Interviewer: How does a nanobody grip a site where oily side chains lie beside an exposed strand edge and a helix carrying both kinds of charge? The target is HndA, a subunit of a bacterial NADP-reducing hydrogenase.

Target sequence: MNGKVKIRLCMGSSCFTRGNNKAIELIKEYISENNLEQSIELSGSLCEGKCSSGPHITIDDKEYDDIKPESVLDLIRIHLREKGIIN

Starting nanobody: EVQLVESGGGLVQAGGSLRLSCAASGFTSNKYYDYWYRQAPGKQRVVVASIYEDYLLAYSNSVKGRFTISRDNAKNTVYLQMNSLKPEDTAVYYCARLSAGGGGAQMHWGQGTQVTVSS

A model of the two together, with the target as the first chain:
């Protein structure tokens, strides 16, 4: 899709309790506060056996493991800049 | 006291459809992380669908395209629409809710509802 950053968050209960529950709230807030609904596609996944190395987040097909929620926005901004969506 | 109550299970022929309901009560959080799990005879309980609020969904590969999870926040009820049912979908289906209460995140389970798909 043209100019969208795709974020896929593991929604398994272990990934959620290790930090993805907070990460999804931060991402949702960031999208709303910056009017990025047309620029960011947020979707869920189930890890199906990989939860021990979680939490798992994929941005534009790049997999990130063990990412703290407060760092997720920095990663999202990097991908947005690479696509020219923000400065 | 928090409670999850499943309903809508039953016997159906292969190719048929069922809609499961999970009524939630007693939860104080407004942020709901809901799941449908199933446990087939002799197998471990596995997640088949999840929903966060009204907008973030995930499915296992075995049910993707056939099952749809949804939620009605006004009724505090989670649904699983199951289409194109197969005999391998036979299982006890459990709804579960992950809550972030005062004592940290905690998974709550319903009692389960039996789904049997005959060939």
């Amino acid at each position: 899709m043209n100019g969208k950053v795709k974020i896929r968050l593991c929604m398994g209960s272990s990934c959620f309790t290790r930090g993805n529950n907070k990460a999804i709230e931060l991402i949702k807030e960031y999208i709303s506060e910056n009017n990025l609904e047309q620029s960011i596609e947020l979707s869920g996944s189930l890890c199906e056996g990989k939860c021990s190395s979680g939490p798992h987040i994929t941005i534009d097909d790049k997999e990130y493991d063990d990412i703290k929620p407060e760092s997720v926005l920095d990663l999202i901004r990097i991908h947005l800049r690479e696509k020219g969506i923000i400065n | 006291e928090v409670q999850l109550v499943e309903s809508g299970g039953g016997l159906v022929q292969a190719g048929g459809s069922l809609r499961l309901s999970c009524a939630a009560s007693g939860f104080t959080s407004n942020k709901y992380y809901d799941y449908w799990y199933r446990q087939a005879p002799g197998k471990q309980r596995v997640v088949v669908a999840s929903i966060y609020e009204d907008y973030l969904l995930a499915y296992s590969n075995s049910v993707k395209g056939r099952f749809t999870i949804s939620r009605d926040n006004a009724k505090n009820t989670v649904y699983l629409q199951m289409n194109s049912l197969k005999p391998e979908d036979t299982a006890v289906y459990y709804c579960a809710r992950l809550s972030a209460g005062g004592g940290g995140a905690q998974m709550h389970w319903g009692q389960g509802t039996q789904v049997t798909v005959s060939s």

Designer: All structures and outcomes here are computed predictions, not measurements. Numbering runs sequentially along each chain, without an antibody scheme. Initially, the binder's CDR2 loop lies along target Leu42 to Leu46 and covers Met11 and Ile24, while CDR1 and CDR3 meet target Ser13 and Phe16.

Interviewer: Each round edits the incumbent, the best binder so far. What comes of Ser50→Met and Leu56→Tyr in CDR2, with Met107→Gln in CDR3?

Designer: Computed binding goes down sharply. Leu56 nestles among target Met11, Ile24 and Leu42, while Ser50 and Met107 only graze the target. Larger CDR2 side chains may crowd the interface, but no reliable pose emerges to check that.

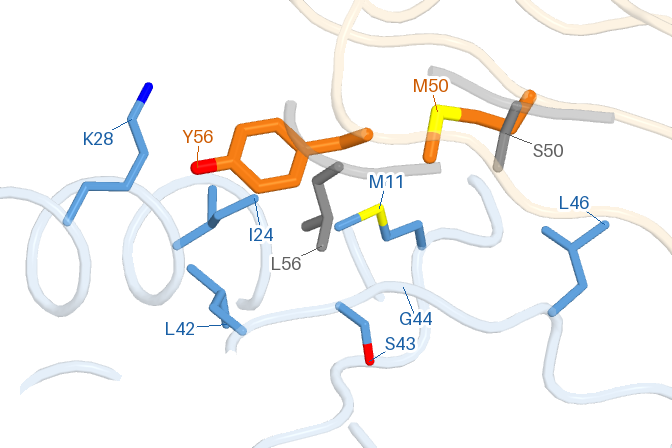
Leu56→Tyr and Ser50→Met near target Met11, Ile24 and Leu42, with old side chains gray, new ones orange and target residues blue. Each close-up shows one of several predicted models, with close polar atoms joined by dashes; only those that persist from model to model count as bonds in the text.

Interviewer: And Tyr55→Trp and Leu57→Thr in CDR2, with Ala100→Met in CDR3?

Designer: They are predicted to improve binding, making a new incumbent. Trp55 keeps target Lys28 and adds Leu42, and Met100 reaches target Thr17 where alanine had no steady partner. Added packing plausibly outweighs position 57's lost backbone hydrogen bond to target Gly44.

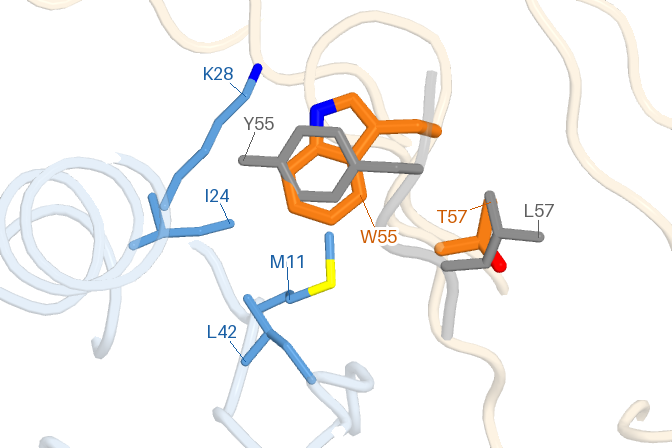
Tyr55→Trp and Leu57→Thr with target Met11, Lys28 and Leu42.

Interviewer: What about Tyr52→His in CDR2?

Designer: Computed binding goes down. Histidine keeps target Ile24 and hydrogen-bonds to Glu25, but loses Phe16; binder Asn61 also loses its hydrogen bond to target Glu48. Tyrosine's larger ring seems to cover this patch better.

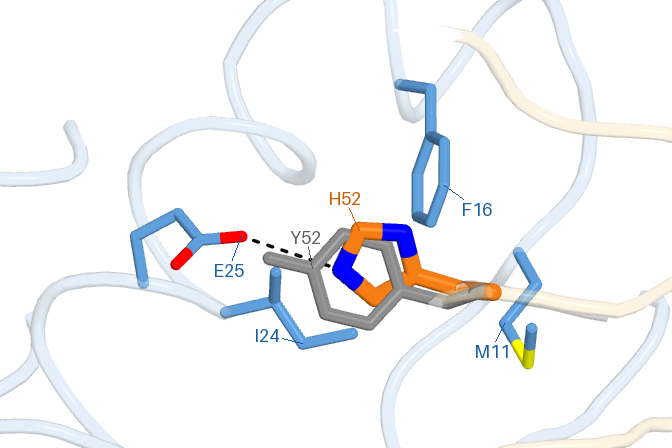
Tyr52→His with target Phe16, Ile24 and Glu25.

Interviewer: Tyr33→Ile, in CDR1?

Designer: Computed binding goes up, and the edit is kept. Isoleucine holds target Phe16 and trades Asn21 for Met11. A compact hydrophobic side chain apparently suits those oily neighbors, even though binder Lys31 loses its salt bridge to target Glu25.

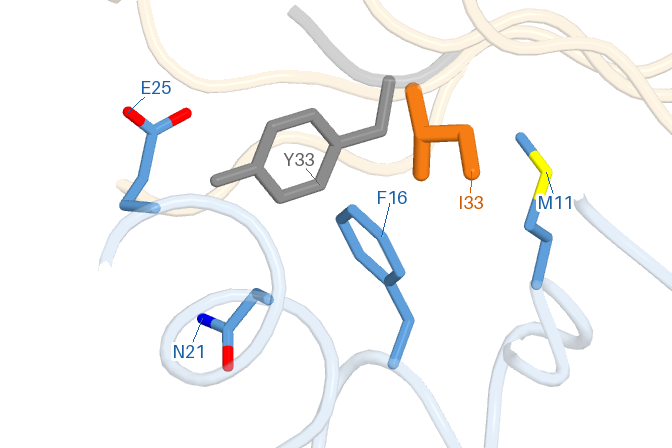
Tyr33→Ile with target Met11, Phe16 and Asn21.

Interviewer: Then Lys31→Asn in the same loop?

Designer: Predicted binding is essentially unchanged, so the incumbent stays. Lysine has no steady partner by now, and asparagine only brushes target Asn21.

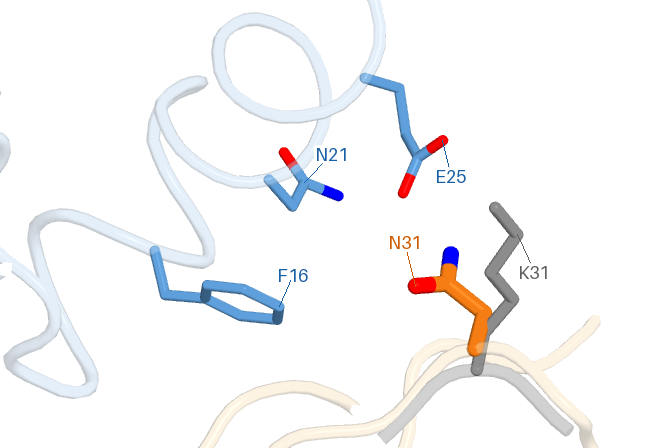
Lys31→Asn with target Asn21 and Glu25.

Interviewer: How do Tyr35→Ser, Leu56→Phe and Leu98→Asn fare, one in each CDR?

Designer: They are predicted to impair binding severely. Serine loses Tyr35's packing and its hydrogen bonds to the backbone of target Met11 and Ser13. Asn98 hydrogen-bonds to Ser13 but gives up leucine's packing on target Ser13, Phe16 and Thr17. Phe56 adds target Leu9 and Gly44, apparently too little compensation.

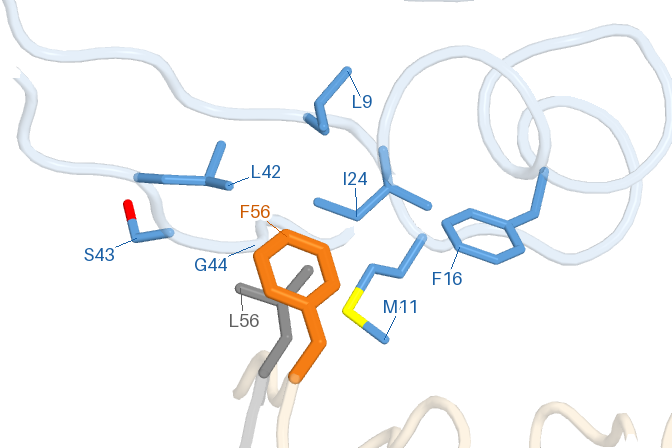
Leu56→Phe with target Leu9, Met11, Ile24 and Gly44.

Interviewer: What of Ile33→Glu, with Ser50→Asp and Ile51→Glu in CDR2?

Designer: Computed binding goes far down, leaving no dependable pose. Ile33 and Ser50 rest against target Met11, and Ile51 skims it. Burying negative charges there would probably cost them their water without supplying a partner.

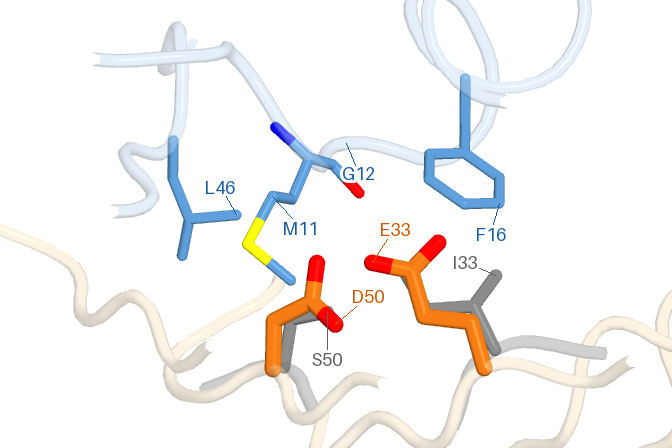
Ile33→Glu and Ser50→Asp with target Met11 and Phe16.

Interviewer: And Ile33→Phe, Ile51→Thr and Leu98→Val?

Designer: This set is predicted to impair binding. Positions 33 and 51 keep their contacts, but the shorter Val98 holds only target Phe16, losing Ser13 and Thr17. Binder Tyr52 and Met100 also shed contacts, so thinner coverage of the target's helical surface may be responsible.

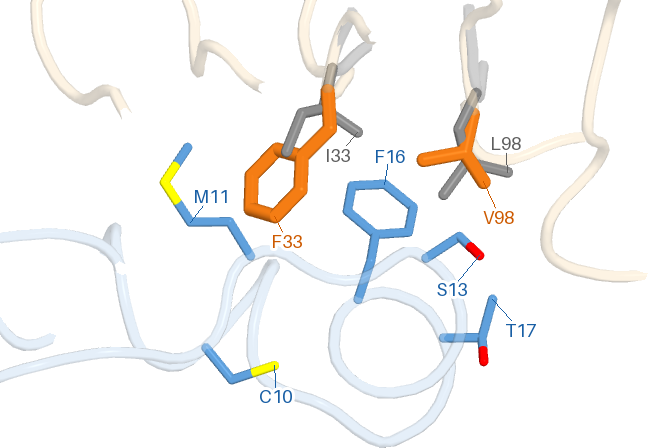
Ile33→Phe and Leu98→Val with target Ser13, Phe16 and Thr17.

Interviewer: Tyr35→His, Ser50→Ile and Trp55→Glu?

Designer: Computed binding goes down steeply, and the pose is uncertain. Histidine may miss Tyr35's hydrogen bonds, isoleucine may crowd target Met11, and glutamate seems a poor substitute for tryptophan against target Ile24 and Leu42.

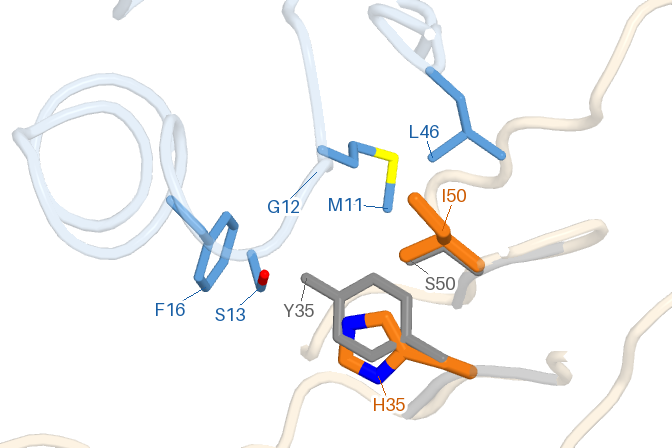
Tyr35→His and Ser50→Ile, laid onto the earlier design's pose, with target Met11 and Ser13.

Interviewer: What about Lys31→Arg, with Met100→Phe and Gly103→Asp in CDR3?

Designer: Computed binding holds about level, so none is kept. Phe100 retains target Asn21 and exchanges Thr17 for Phe16, perhaps an even trade. Arg31 merely grazes Asn21, and position 103 still has no steady contact.

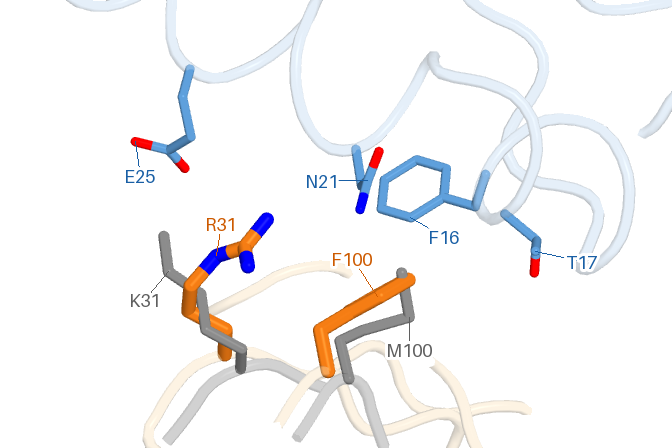
Met100→Phe and Lys31→Arg with target Phe16, Thr17 and Asn21.

Interviewer: Tyr52→Asp, Thr57→Phe and Leu98→Ser?

Designer: Together they are predicted to impair binding. Binder Asp52 and Asp54 form salt bridges to target Lys28, but Tyr52's contacts with target Phe16, Ile24 and Glu25 vanish. Ser98 keeps only Phe16, and Phe57 gains nothing. The charge pairs apparently cannot replace the lost packing.

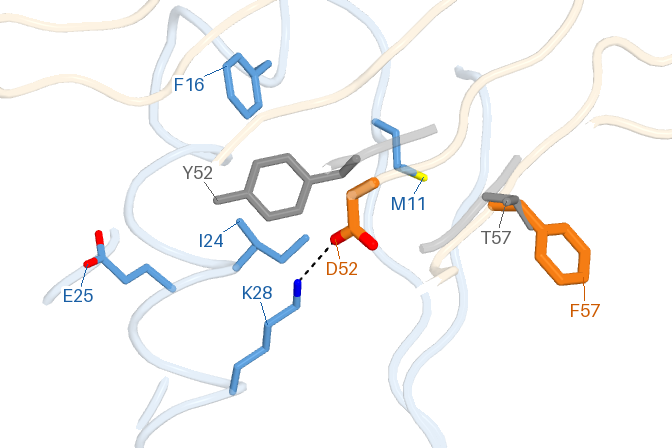
Tyr52→Asp and Thr57→Phe with target Phe16, Ile24 and Lys28.

Interviewer: How about Thr57→Asp and Ala58→Val in CDR2, with Met107→Leu?

Designer: Computed binding goes down a long way. Asp57 loses threonine's light contacts, while Val58 and Leu107 keep their predecessors' partners. Binder Leu56 comes off target Ile24 and Leu42, and Ser50 off target Met11, suggesting that added bulk or charge unseats CDR2.

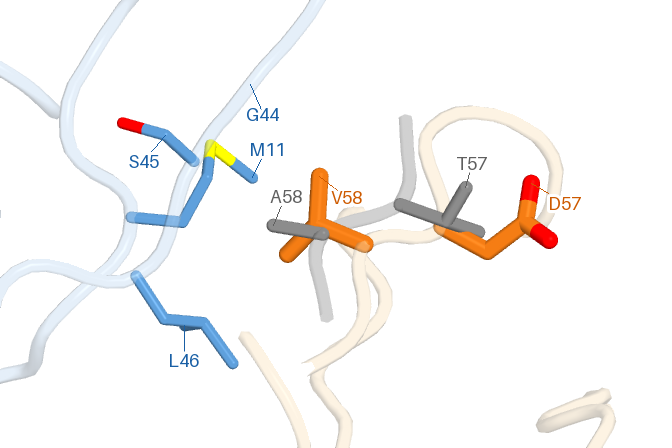
Ala58→Val and Thr57→Asp with target Met11, Gly44, Ser45 and Leu46.

Interviewer: Ser50→Asp, Tyr52→Thr and Tyr59→Arg, all in CDR2?

Designer: These are predicted to impair binding greatly, with no trustworthy pose. Tyr59 only skims target Leu46, so likelier causes are a charge beside target Met11 and removal of the ring covering Phe16 and Ile24.

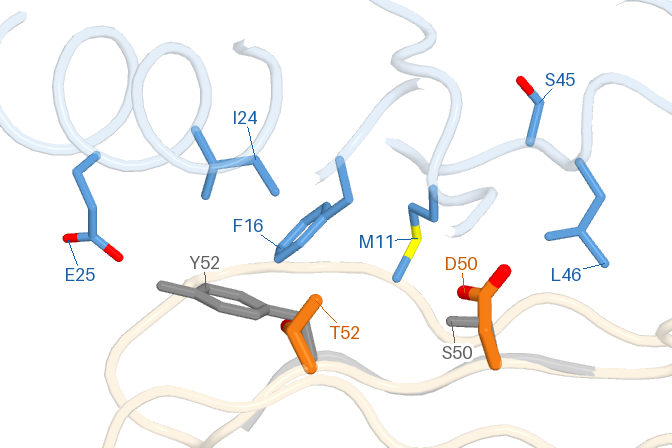
Tyr52→Thr and Ser50→Asp, laid onto the earlier design's pose, with target Met11, Phe16 and Ile24.

Interviewer: And Lys31→Asn, with Ser99→Val and Ala105→Ser in CDR3?

Designer: Predicted binding stays much the same, and the incumbent stands. Positions 31 and 99 have no steady partner before or after, and Ser105 touches target Thr17 more lightly than alanine does.

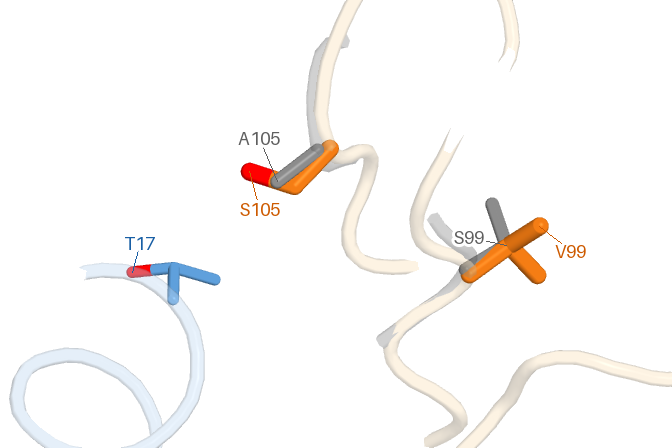
Ala105→Ser and Ser99→Val with target Thr17.

Interviewer: What follows from Ile33→Tyr, Thr57→Leu and Met100→Leu?

Designer: Computed binding goes down heavily. Binder positions 33 and 50 both lose target Met11, Leu100 loses target Thr17, and position 57's contacts stay faint. Lys31 regains its salt bridge to target Glu25, but covering Met11 again appears more valuable.

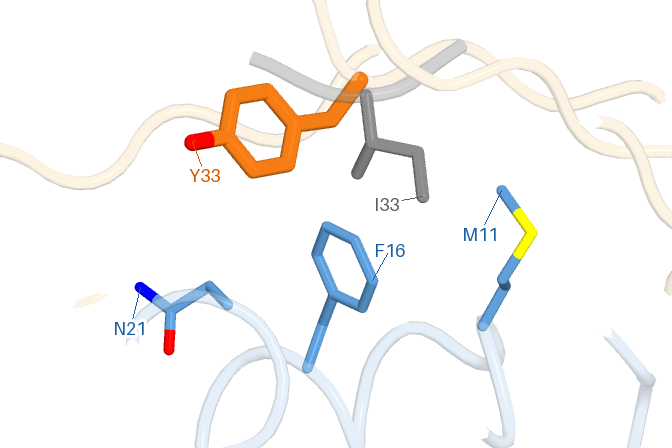
Ile33→Tyr with target Met11, Phe16 and Asn21.

Interviewer: Glu53→Arg and Asp54→Thr in CDR2, with Ala105→Ser?

Designer: Computed binding goes up, and all three are kept. Glu53 pairs with target Lys28 but sits near the like charge of Glu25; arginine instead forms a salt bridge with Glu25. That reversal is the likeliest cause, though it is not isolated: position 54 makes no steady contact, and Ser105 only grazes target Thr17.

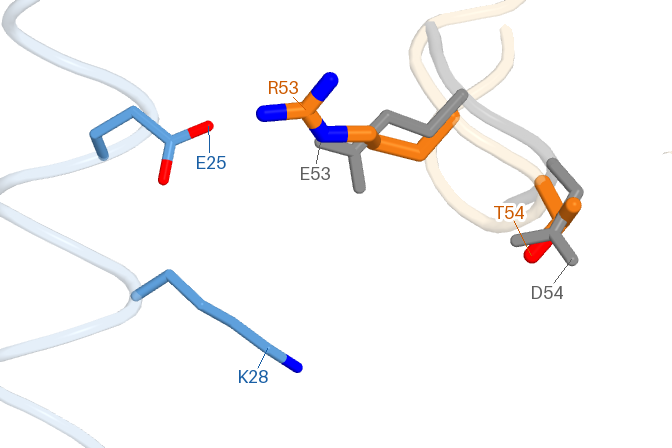
Glu53→Arg and Asp54→Thr with target Glu25 and Lys28.

Interviewer: Which design is best overall?

Designer: This incumbent, whose predicted binding is far better than the start's. It carries Tyr33→Ile, Glu53→Arg, Asp54→Thr, Tyr55→Trp, Leu57→Thr, Ala100→Met and Ala105→Ser.

Final sequence: EVQLVESGGGLVQAGGSLRLSCAASGFTSNKYIDYWYRQAPGKQRVVVASIYRTWLTAYSNSVKGRFTISRDNAKNTVYLQMNSLKPEDTAVYYCARLSMGGGGSQMHWGQGTQVTVSS

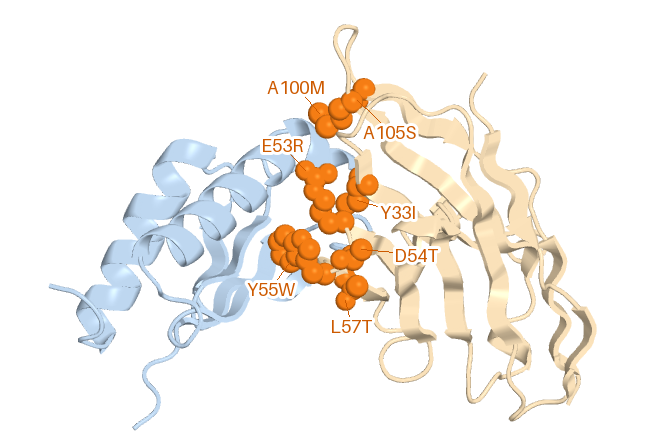
The final complex, target pale blue and binder pale orange, with side chains that differ from the start as orange spheres.

Interviewer: So what does this target want from a binder?

Designer: The predictions favor hydrophobic cover over target Met11, Phe16, Ile24 and Leu42, supplied by a compact Ile33, aromatic Tyr52 and Trp55, and Leu56. Binder Leu98 and Met100 have the length to reach target Thr17, and framework Val47 covers target Leu46.

The favored polar anchors are binder Tyr35 on the backbone of target Met11 and Ser13, Thr57's backbone bonded to target Gly44 in the final model, Asn61 at target Glu48, and a positive Arg53 facing target Glu25. Binder positions 31, 99, 103 and 105 appear tolerant.

The predictions also favor keeping binder Ser50 and Ala58 small, avoiding acids near target Met11, and not trading packing for polar contacts, though most of that evidence comes from combined edits.